# Pairing a minibinder with a peptidase C39-like domain

An exposed β-strand edge poses a chemical problem: its backbone groups already hydrogen-bond to water, so a binder must replace those bonds while fitting the greasy and polar side chains around them. Our target, a peptidase C39-like domain-containing protein from a Chloroflexota bacterium, offers such an edge beside a helix.

Target sequence: MLSDLAMVYTHFGFHNVTPATIAAHPSWFGVGGNIYNSALNIPGHTTVMNWHPTWSWISAQLRAGHPVIVGMNLPTGGTHFVTLTGLAGPNDYWTNDPWEQNAHHVTFSGDWVTRGPVYEAIAFI

Starting binder, 67 residues: MSKAVRDIAWTLSTFEPGEDIRILAMVQPADRAPVEAFAREHGFVPVESSGDWVKYLGNKRLRIRFN

This is the structural model for those sequences.
């Protein structure tokens, strides 16, 4: 999540916001390292969290030029977050995945670490 | 019109008819008054609040946080 959020900050022109600078705000995190919603509220922008996202809704955000962080449940029981930056085709999305290989500008369908259903989408407007 | 109001109104318009709308919108504190006015004008009824958020009910479930 921290890497995804830093990429969104960079997209909006905040180039000095990094995963390390985000992690240096202890008031943005709860017990166990969960990020608080207040960390997602970017100056000059509107953040919208959707807990029942459809790909149609996500596509509408991306078509309008709004980056979307998507949260997925992994088959192994954990969660993983990737940043969608645009439409790559009729049912595919340009994706930045900060997992082990730091995949940048890959297709969502081709991202081998994307395994489970999307349960959360966060649009930055 | 406030940018936050435009963003929320636009977001609500992007749902398909009949879709379950369960969103939290996060806006800056300065946008609180225009966003609350928007909610009243469009029939969103406040049902729960704290100092930094309001939960509305209507045809749609909408929660707004003002940081």
């Amino acid at each position: 999540m921290l890497s995804d959020l830093a990429m969104v900050y960079t997209h909006f022109g905040f180039h000095n916001v990094t995963p390390a600078t985000i992690a240096a705000h202890p008031s943005w995190f709860g017990v166990g390292g969960n990020i608080y919603n207040s960390a997602l509220n970017i100056p000059g922008h509107t953040t919208v969290m959707n807990w029942h996202p459809t790909w149609s809704w996500i596509s509408a955000q991306l078509r309008a030029g709004h980056p979307v962080i998507v949260g997925m449940n992994l088959p192994t029981g954990g969660t993983h977050f990737v940043t969608l930056t645009g439409l790559a085709g009729p049912n595919d999305y340009w994706t930045n995945d900060p997992w082990e290989q730091n995949a940048h500008h890959v297709t969502f369908s081709g991202d081998w670490v994307t395994r489970g259903p999307v349960y959360e989408a966060i649009a930055f407007i | 019109m406030s940018k936050a109001v435009r963003d929320i109104a636009w977001t609500l318009s992007t749902f398909e008819p009949g879709e379950d709308i369960r969103i939290l919108a996060m806006v800056q504190p300065a946008d609180r008054a225009p966003v609350e006015a928007f909610a009243r004008e469009h029939g969103f009824v406040p049902v729960e609040s704290s100092g930094d958020w309001v939960k509305y009910l209507g045809n749609k479930r909408l929660r707004i946080r003002f940081n």

Every structure here is modeled, so take each effect on binding as a prediction.

The binder's first strand pairs with target Thr47, Met49 and Trp51, while its first helix lies across target Val48, Trp57 and Ile125. Each round makes two binder substitutions in the parent sequence, the best design so far.

## The helix and the strand edge

We begin with D7Y/T11V. Binder Asp7 hydrogen-bonds to target Thr46 and touches Ile125; binder Thr11 rests on target Val48 and Trp57. As a result of the pair, predicted affinity falls sharply. No reliable pose emerges. Tyrosine may crowd the site, and valine lacks threonine's hydroxyl.

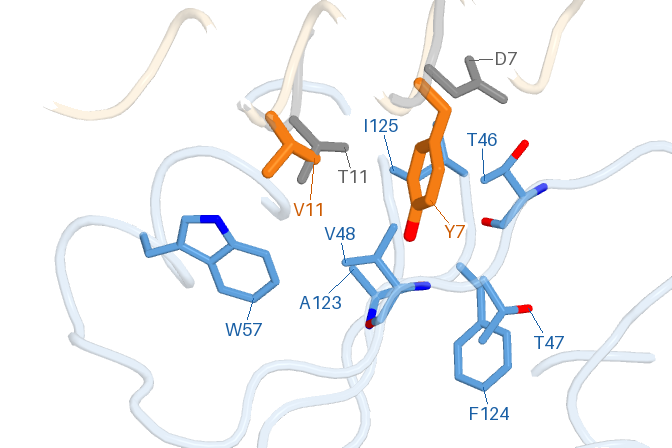
D7Y/T11V overlaid on the parent pose near target Thr46, Val48 and Ile125, with old side chains gray, new ones orange and target residues blue. Dashes in these pictures mark polar contacts in a single prediction; the discussion ignores those that don't recur across predictions.

Round two is E19K/M26D. Binder Glu19 hydrogen-bonds to target Thr54, and binder Met26 lies among target Asn37, Leu40, Asn41, Thr47 and Met49. The model reports severely impaired binding, with no dependable placement. Burying aspartate in that partly greasy patch is probably costly, though the charge reversal may contribute.

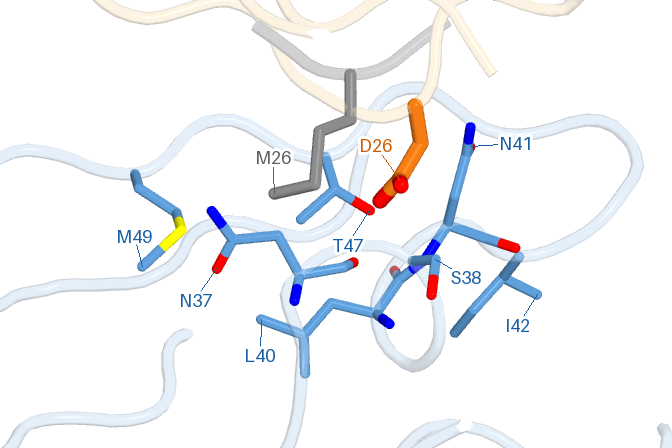
M26D overlaid on the parent pose, among target Asn37, Leu40, Asn41 and Met49.

Next comes I23L/Q28L. Binder Ile23 sits against target Val48, Met49 and Asn50; binder Gln28 hydrogen-bonds to target Asn41. Grafting these onto the parent greatly loosens its predicted grip, leaving the pose uncertain. Leucine lacks isoleucine's strand-favoring β-branch, which may matter.

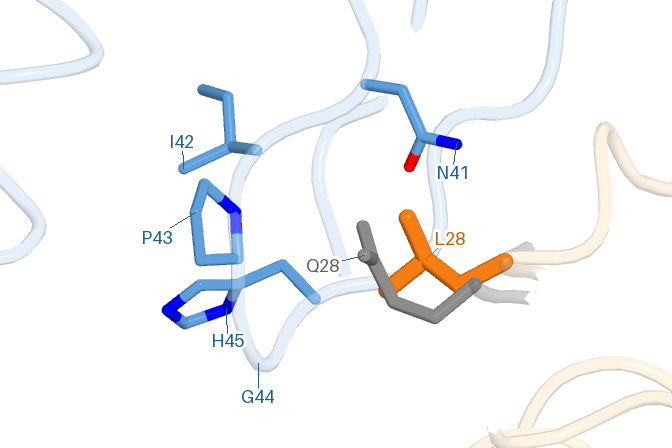
Q28L overlaid on the parent pose, beside target Asn41 and Pro43.

In K3A/R22L, binder Lys3 starts out bonded to the backbone of target Ile125, while binder Arg22 pairs with target Trp51 and bonds to His52. Computed affinity drops steeply. Ala3 makes no lasting contact, and Leu22 leans on Trp51 without the backbone pairing. Losing anchors at both ends could explain it.

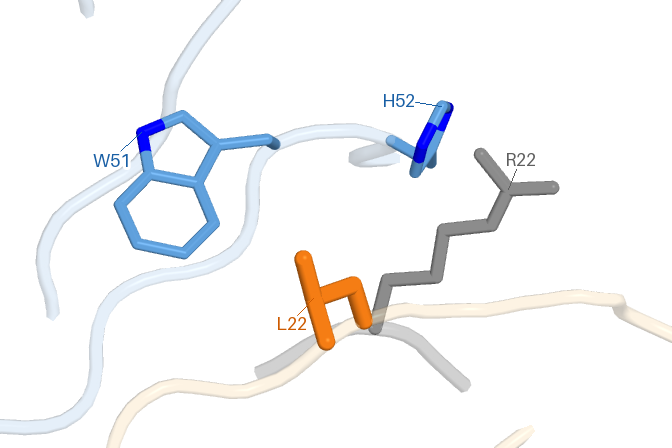
R22L beside target Trp51 and His52.

Round five brings E16R/M26F, where binder Glu16 hydrogen-bonds to target Ser56 and Met26 occupies its patch by target Met49. Modeled binding is essentially unaltered, and the parent stays. Arg16 merely touches Ser56, while Phe26 keeps methionine's contacts, suggesting room for another hydrophobic shape.

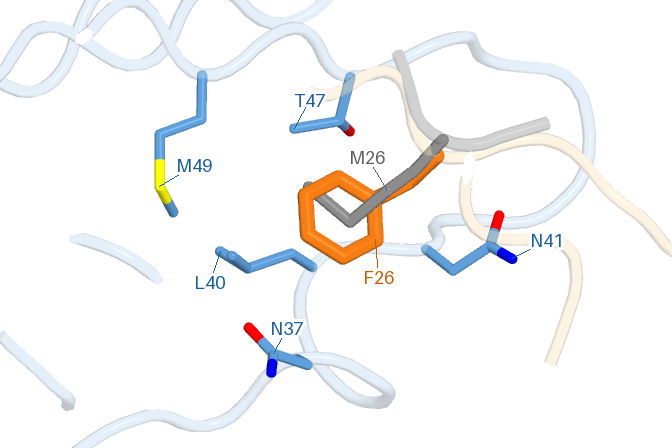
M26F among target Asn37, Leu40, Asn41, Thr47 and Met49.

D6 is not the only way to lengthen a side chain's reach, and D7E/D20K lengthens two: binder Asp7, bonded to target Thr46, and Asp20, which grazes target His52. The predicted grip becomes far weaker, with no trustworthy pose. Glutamate keeps the charge, but may overshoot Thr46.

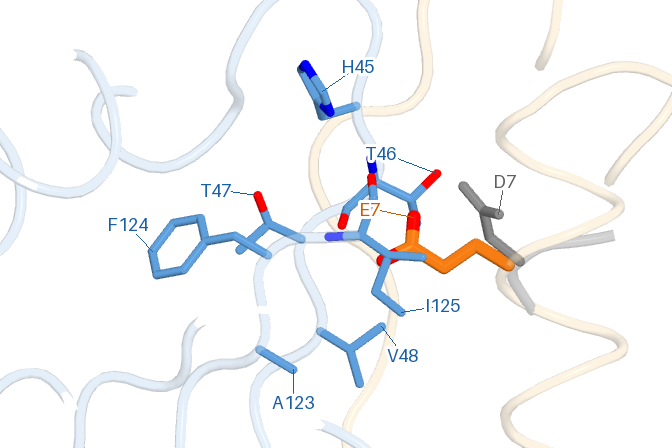
D7E overlaid on the parent pose, near target Thr46 and Ile125.

D7E/E16R revisits the binder's hydrogen bonds to target Thr46 and Ser56. As a result, expected affinity decreases sharply, and the pose is again unresolved. Since E16R was tolerated alongside M26F, suspicion falls on glutamate's extra methylene.

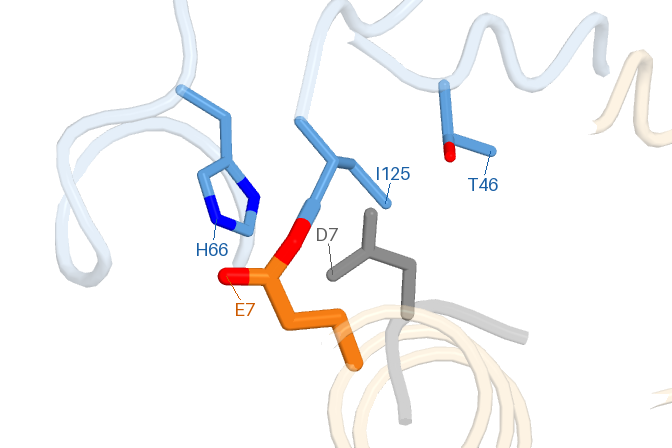
D7E with target Thr46, His66 and Ile125.

## Around the target's His52 and Asn41

Round eight is T14Q/R22D. Binder Thr14 hydrogen-bonds to target Trp57 and Gln61 and touches Ala60; Arg22 engages target Trp51 and His52. The model predicts improved binding, and this becomes the parent sequence. Gln14 keeps only the Ala60 contact. Asp22 retains the backbone pairing and packs against both rings, while binder Asp20 settles onto His52. An acidic neighborhood may suit that histidine, but neither substitution is tested alone.

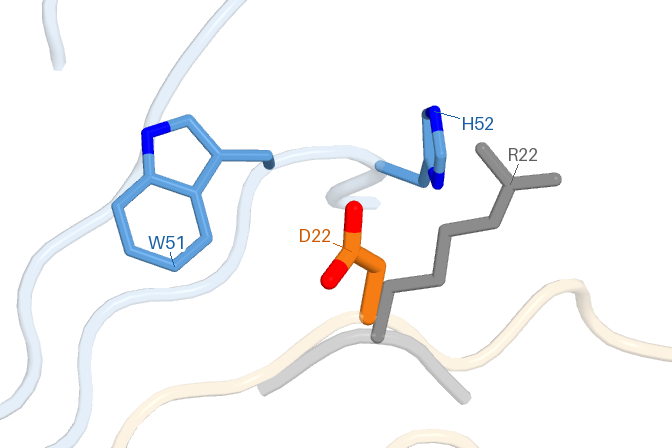
R22D against target Trp51 and His52.

Now consider T11L/V27F. Binder Thr11 touches target Val48 and, in this parent, bonds to Gln61; the backbone of binder Val27 bonds to target Asn41. Grafting these on loosens the modeled grip drastically. The binder sits differently, with both new residues on target Trp51. Leucine may be too bulky for the original seat.

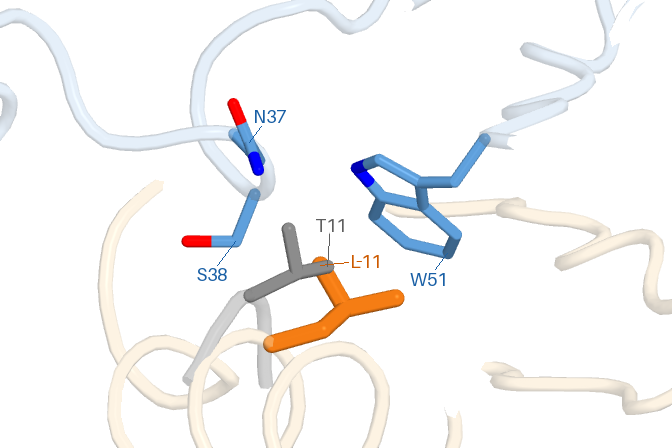
T11L near target Asn37, Ser38 and Trp51, with the parent overlaid on the variant's pose.

V27F/Q28M changes two binder residues that hydrogen-bond to target Asn41, through backbone and side chain respectively. Predicted affinity increases, and we carry both forward. Phe27 packs on target Thr46 and Met28 on Asn41. Binder Met26 sheds some packing, but its backbone now bonds to Asn41, as does binder Asn67. The pair plausibly adds nonpolar coverage while neighbors satisfy the amide. Phe27's presence in both rounds also points toward Leu11 as round nine's difficulty.

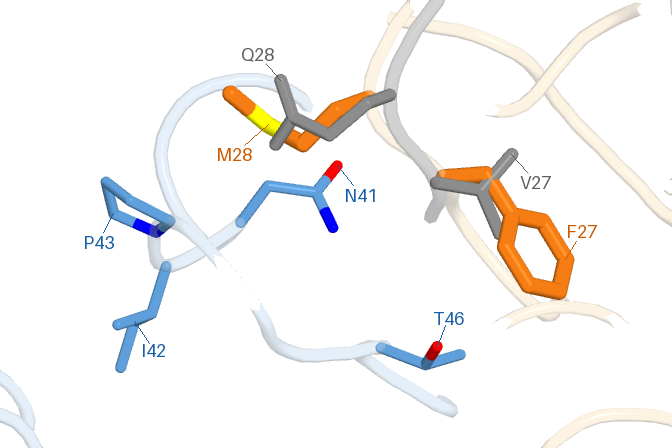
V27F/Q28M beside target Asn41, Pro43 and Thr46.

With K3V/E19R, we alter binder Lys3, now bonded to the backbones of target Gly44 and Ile125, and Glu19, bonded to target Thr54. The model returns heavily impaired binding. In a different pose, Val3 has no stable partner and Arg19 reaches target Trp28 and Ser38. Those original polar bonds may help orient the binder.

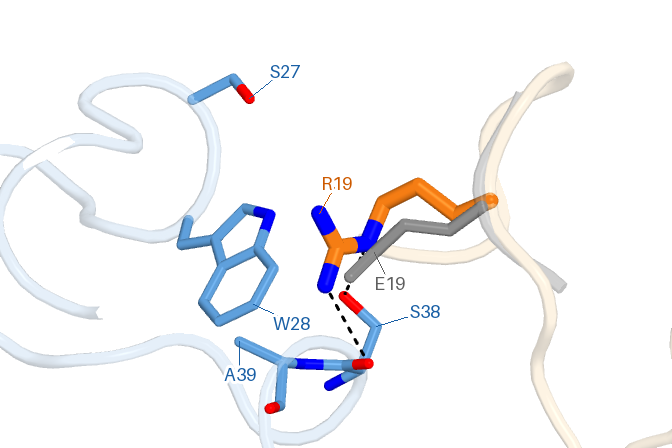
E19R near target Trp28 and Ser38, with the parent overlaid on the variant's pose.

Round twelve is A25L/N67A. Binder Ala25 brushes target Thr47 and Val48; binder Asn67 touches target Ser38 and bonds to Asn41. The predicted grip loosens. Leu25 gains packing on Val48, but Ala67 hardly reaches the target, and binder Met26 and Glu19 lose their bonds to Asn41 and Thr54. The added packing apparently cannot repay those losses.

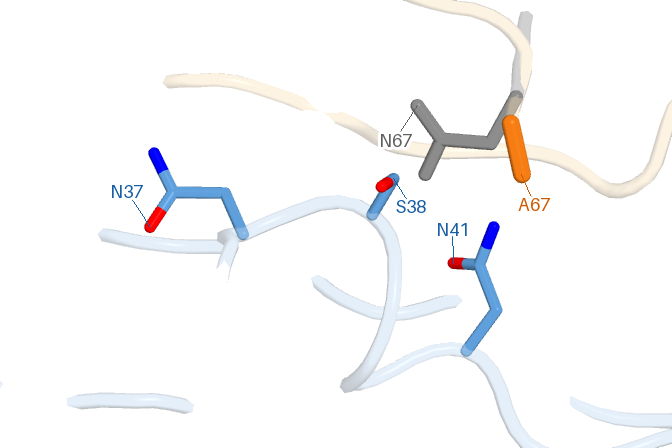
N67A near target Asn37, Ser38 and Asn41.

## The rim and the center of the interface

A4F/Q14E changes two light contacts, binder Ala4 by target Thr46 and Gln14 by target Ala60. Computed affinity falls a long way, with no convincing pose. Such slight contacts do not explain this, though added bulk or charge might.

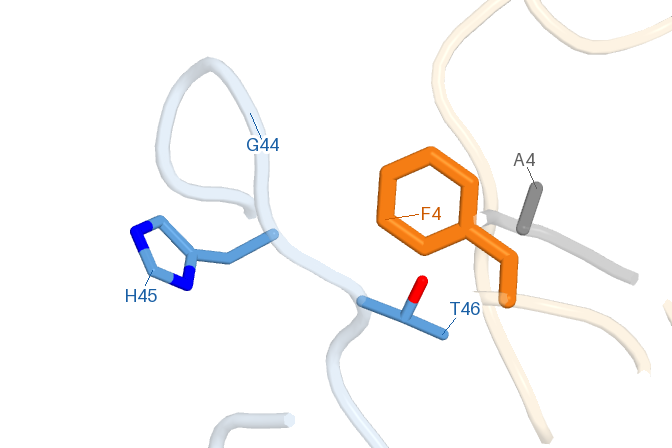
A4F near target Gly44, His45 and Thr46.

In K3E/L24M, binder Lys3 holds the backbones of target Gly44 and Ile125, while binder Leu24 pairs with target Met49 and rests on Trp51. Modeled binding is badly impaired, and placement is uncertain. Glutamate cannot donate hydrogen bonds to backbone carbonyls as lysine can, a likely cost; methionine's share is unknown.

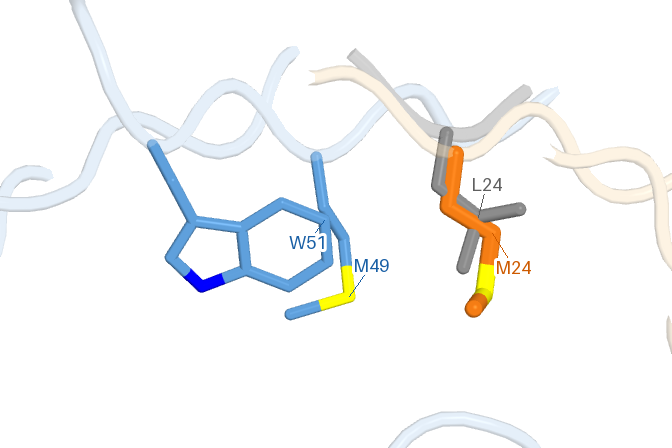
L24M beside target Met49 and Trp51.

Next is E19Q/I23T, at binder Glu19, bonded to target Thr54, and Ile23, packed on target Val48 and Asn50. Grafting these on greatly weakens the expected grip. The binder relocates, and neither new residue holds a contact. Threonine keeps the β-branch but is smaller and polar, so branching alone may not suffice.

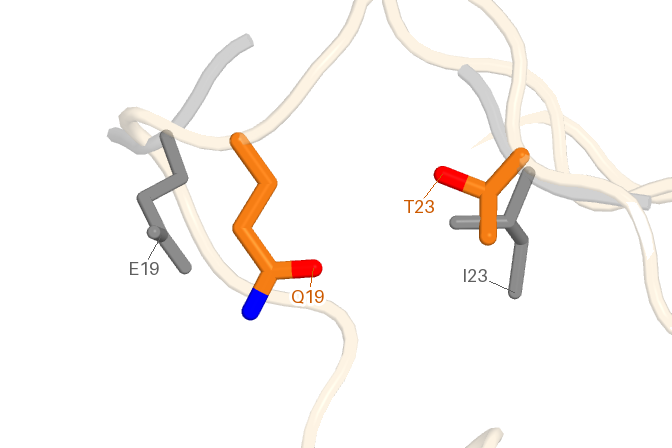
E19Q/I23T, with the parent overlaid on the variant's pose and no target residue close enough to draw.

I21V/I23E changes binder Ile21, which skims target His52, and again Ile23 over target Val48. Predicted affinity decreases steeply. Val21 meets His52, Glu23 moves to target Trp51, and the strand slips register: binder Leu24 now pairs with Trp51, and Met26 with target Met49. The slip may spare glutamate from burial against Val48.

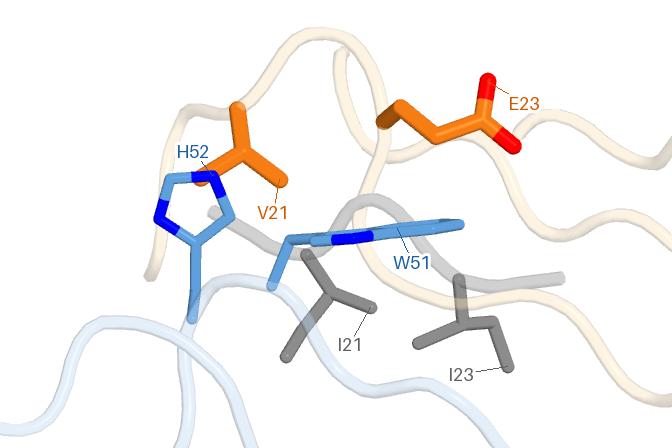
I21V/I23E near target Trp51 and His52, with the parent overlaid on the variant's pose.

D7W/N67R replaces the binder's partners for target Thr46 and Asn41. The model predicts much poorer binding. Trp7 reaches target Val48, Ile125 and Gln61, and Arg67 adds bonds to the backbones of target Ile42 and His45. Yet the Thr46 bond and Lys3's anchors vanish, suggesting that the large ring displaces the helix.

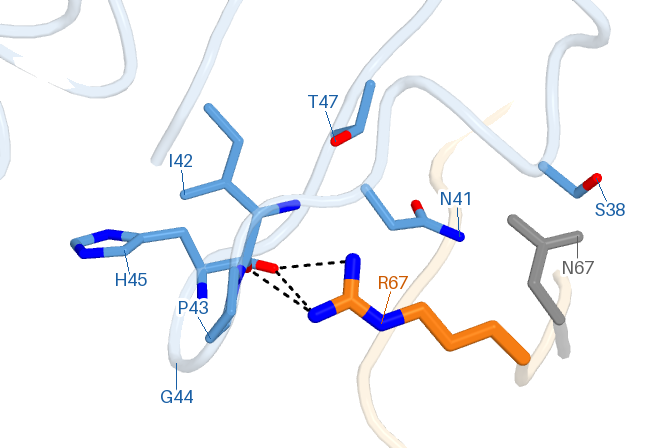
N67R near target Asn41, Ile42 and His45.

In A4E/D20H, binder Ala4 borders target Thr46, and Asp20 packs on and hydrogen-bonds to target His52. The modeled grip loosens greatly. The binder adopts another pose, where neither new residue keeps a partner. Losing the carboxylate beside His52 is one plausible cause, crowding at position 4 another.

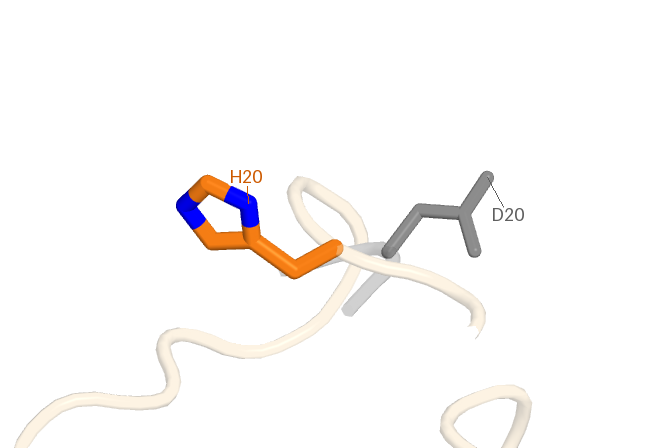
A4E/D20H, with the parent overlaid on the variant's pose and no target residue close enough to draw.

## What the target asks of a binder

The best design comes from round ten and carries T14Q/R22D/V27F/Q28M. It is predicted to bind far better than the start, with a confidently modeled interface.

Final binder: MSKAVRDIAWTLSQFEPGEDIDILAMFMPADRAPVEAFAREHGFVPVESSGDWVKYLGNKRLRIRFN

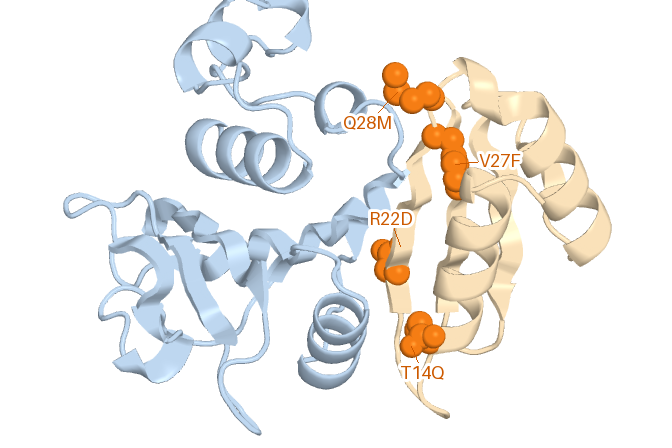
The final complex, with the target pale blue, the binder pale orange and side chains that differ from the start as orange spheres.

Because substitutions come in pairs, preferences at single positions remain inferences. The predictions favor a binder strand held in register, with positions 22, 24 and 26 paired to target Trp51, Met49 and Thr47. They favor isoleucine at 23 over target Val48, and a sizable hydrophobe at 26, where phenylalanine was tolerated in the starting design.

At one end, they favor binder Glu19 for target Thr54, with Asp20 and Asp22 around His52. At the other, they favor binder Phe27 and Met28 over target Thr46 and Asn41, with Asn67 supplying a hydrogen bond. On the helix, they favor Lys3 for the target backbone, the short Asp7 for Thr46 and a compact Thr11. Binder Trp10, never varied, covers the target surface around Ala64, His66 and Ile125.

The predictions argue against enlarging positions 7 and 11, putting charge at 23 or 26, and trading the outlying polar anchors for extra packing.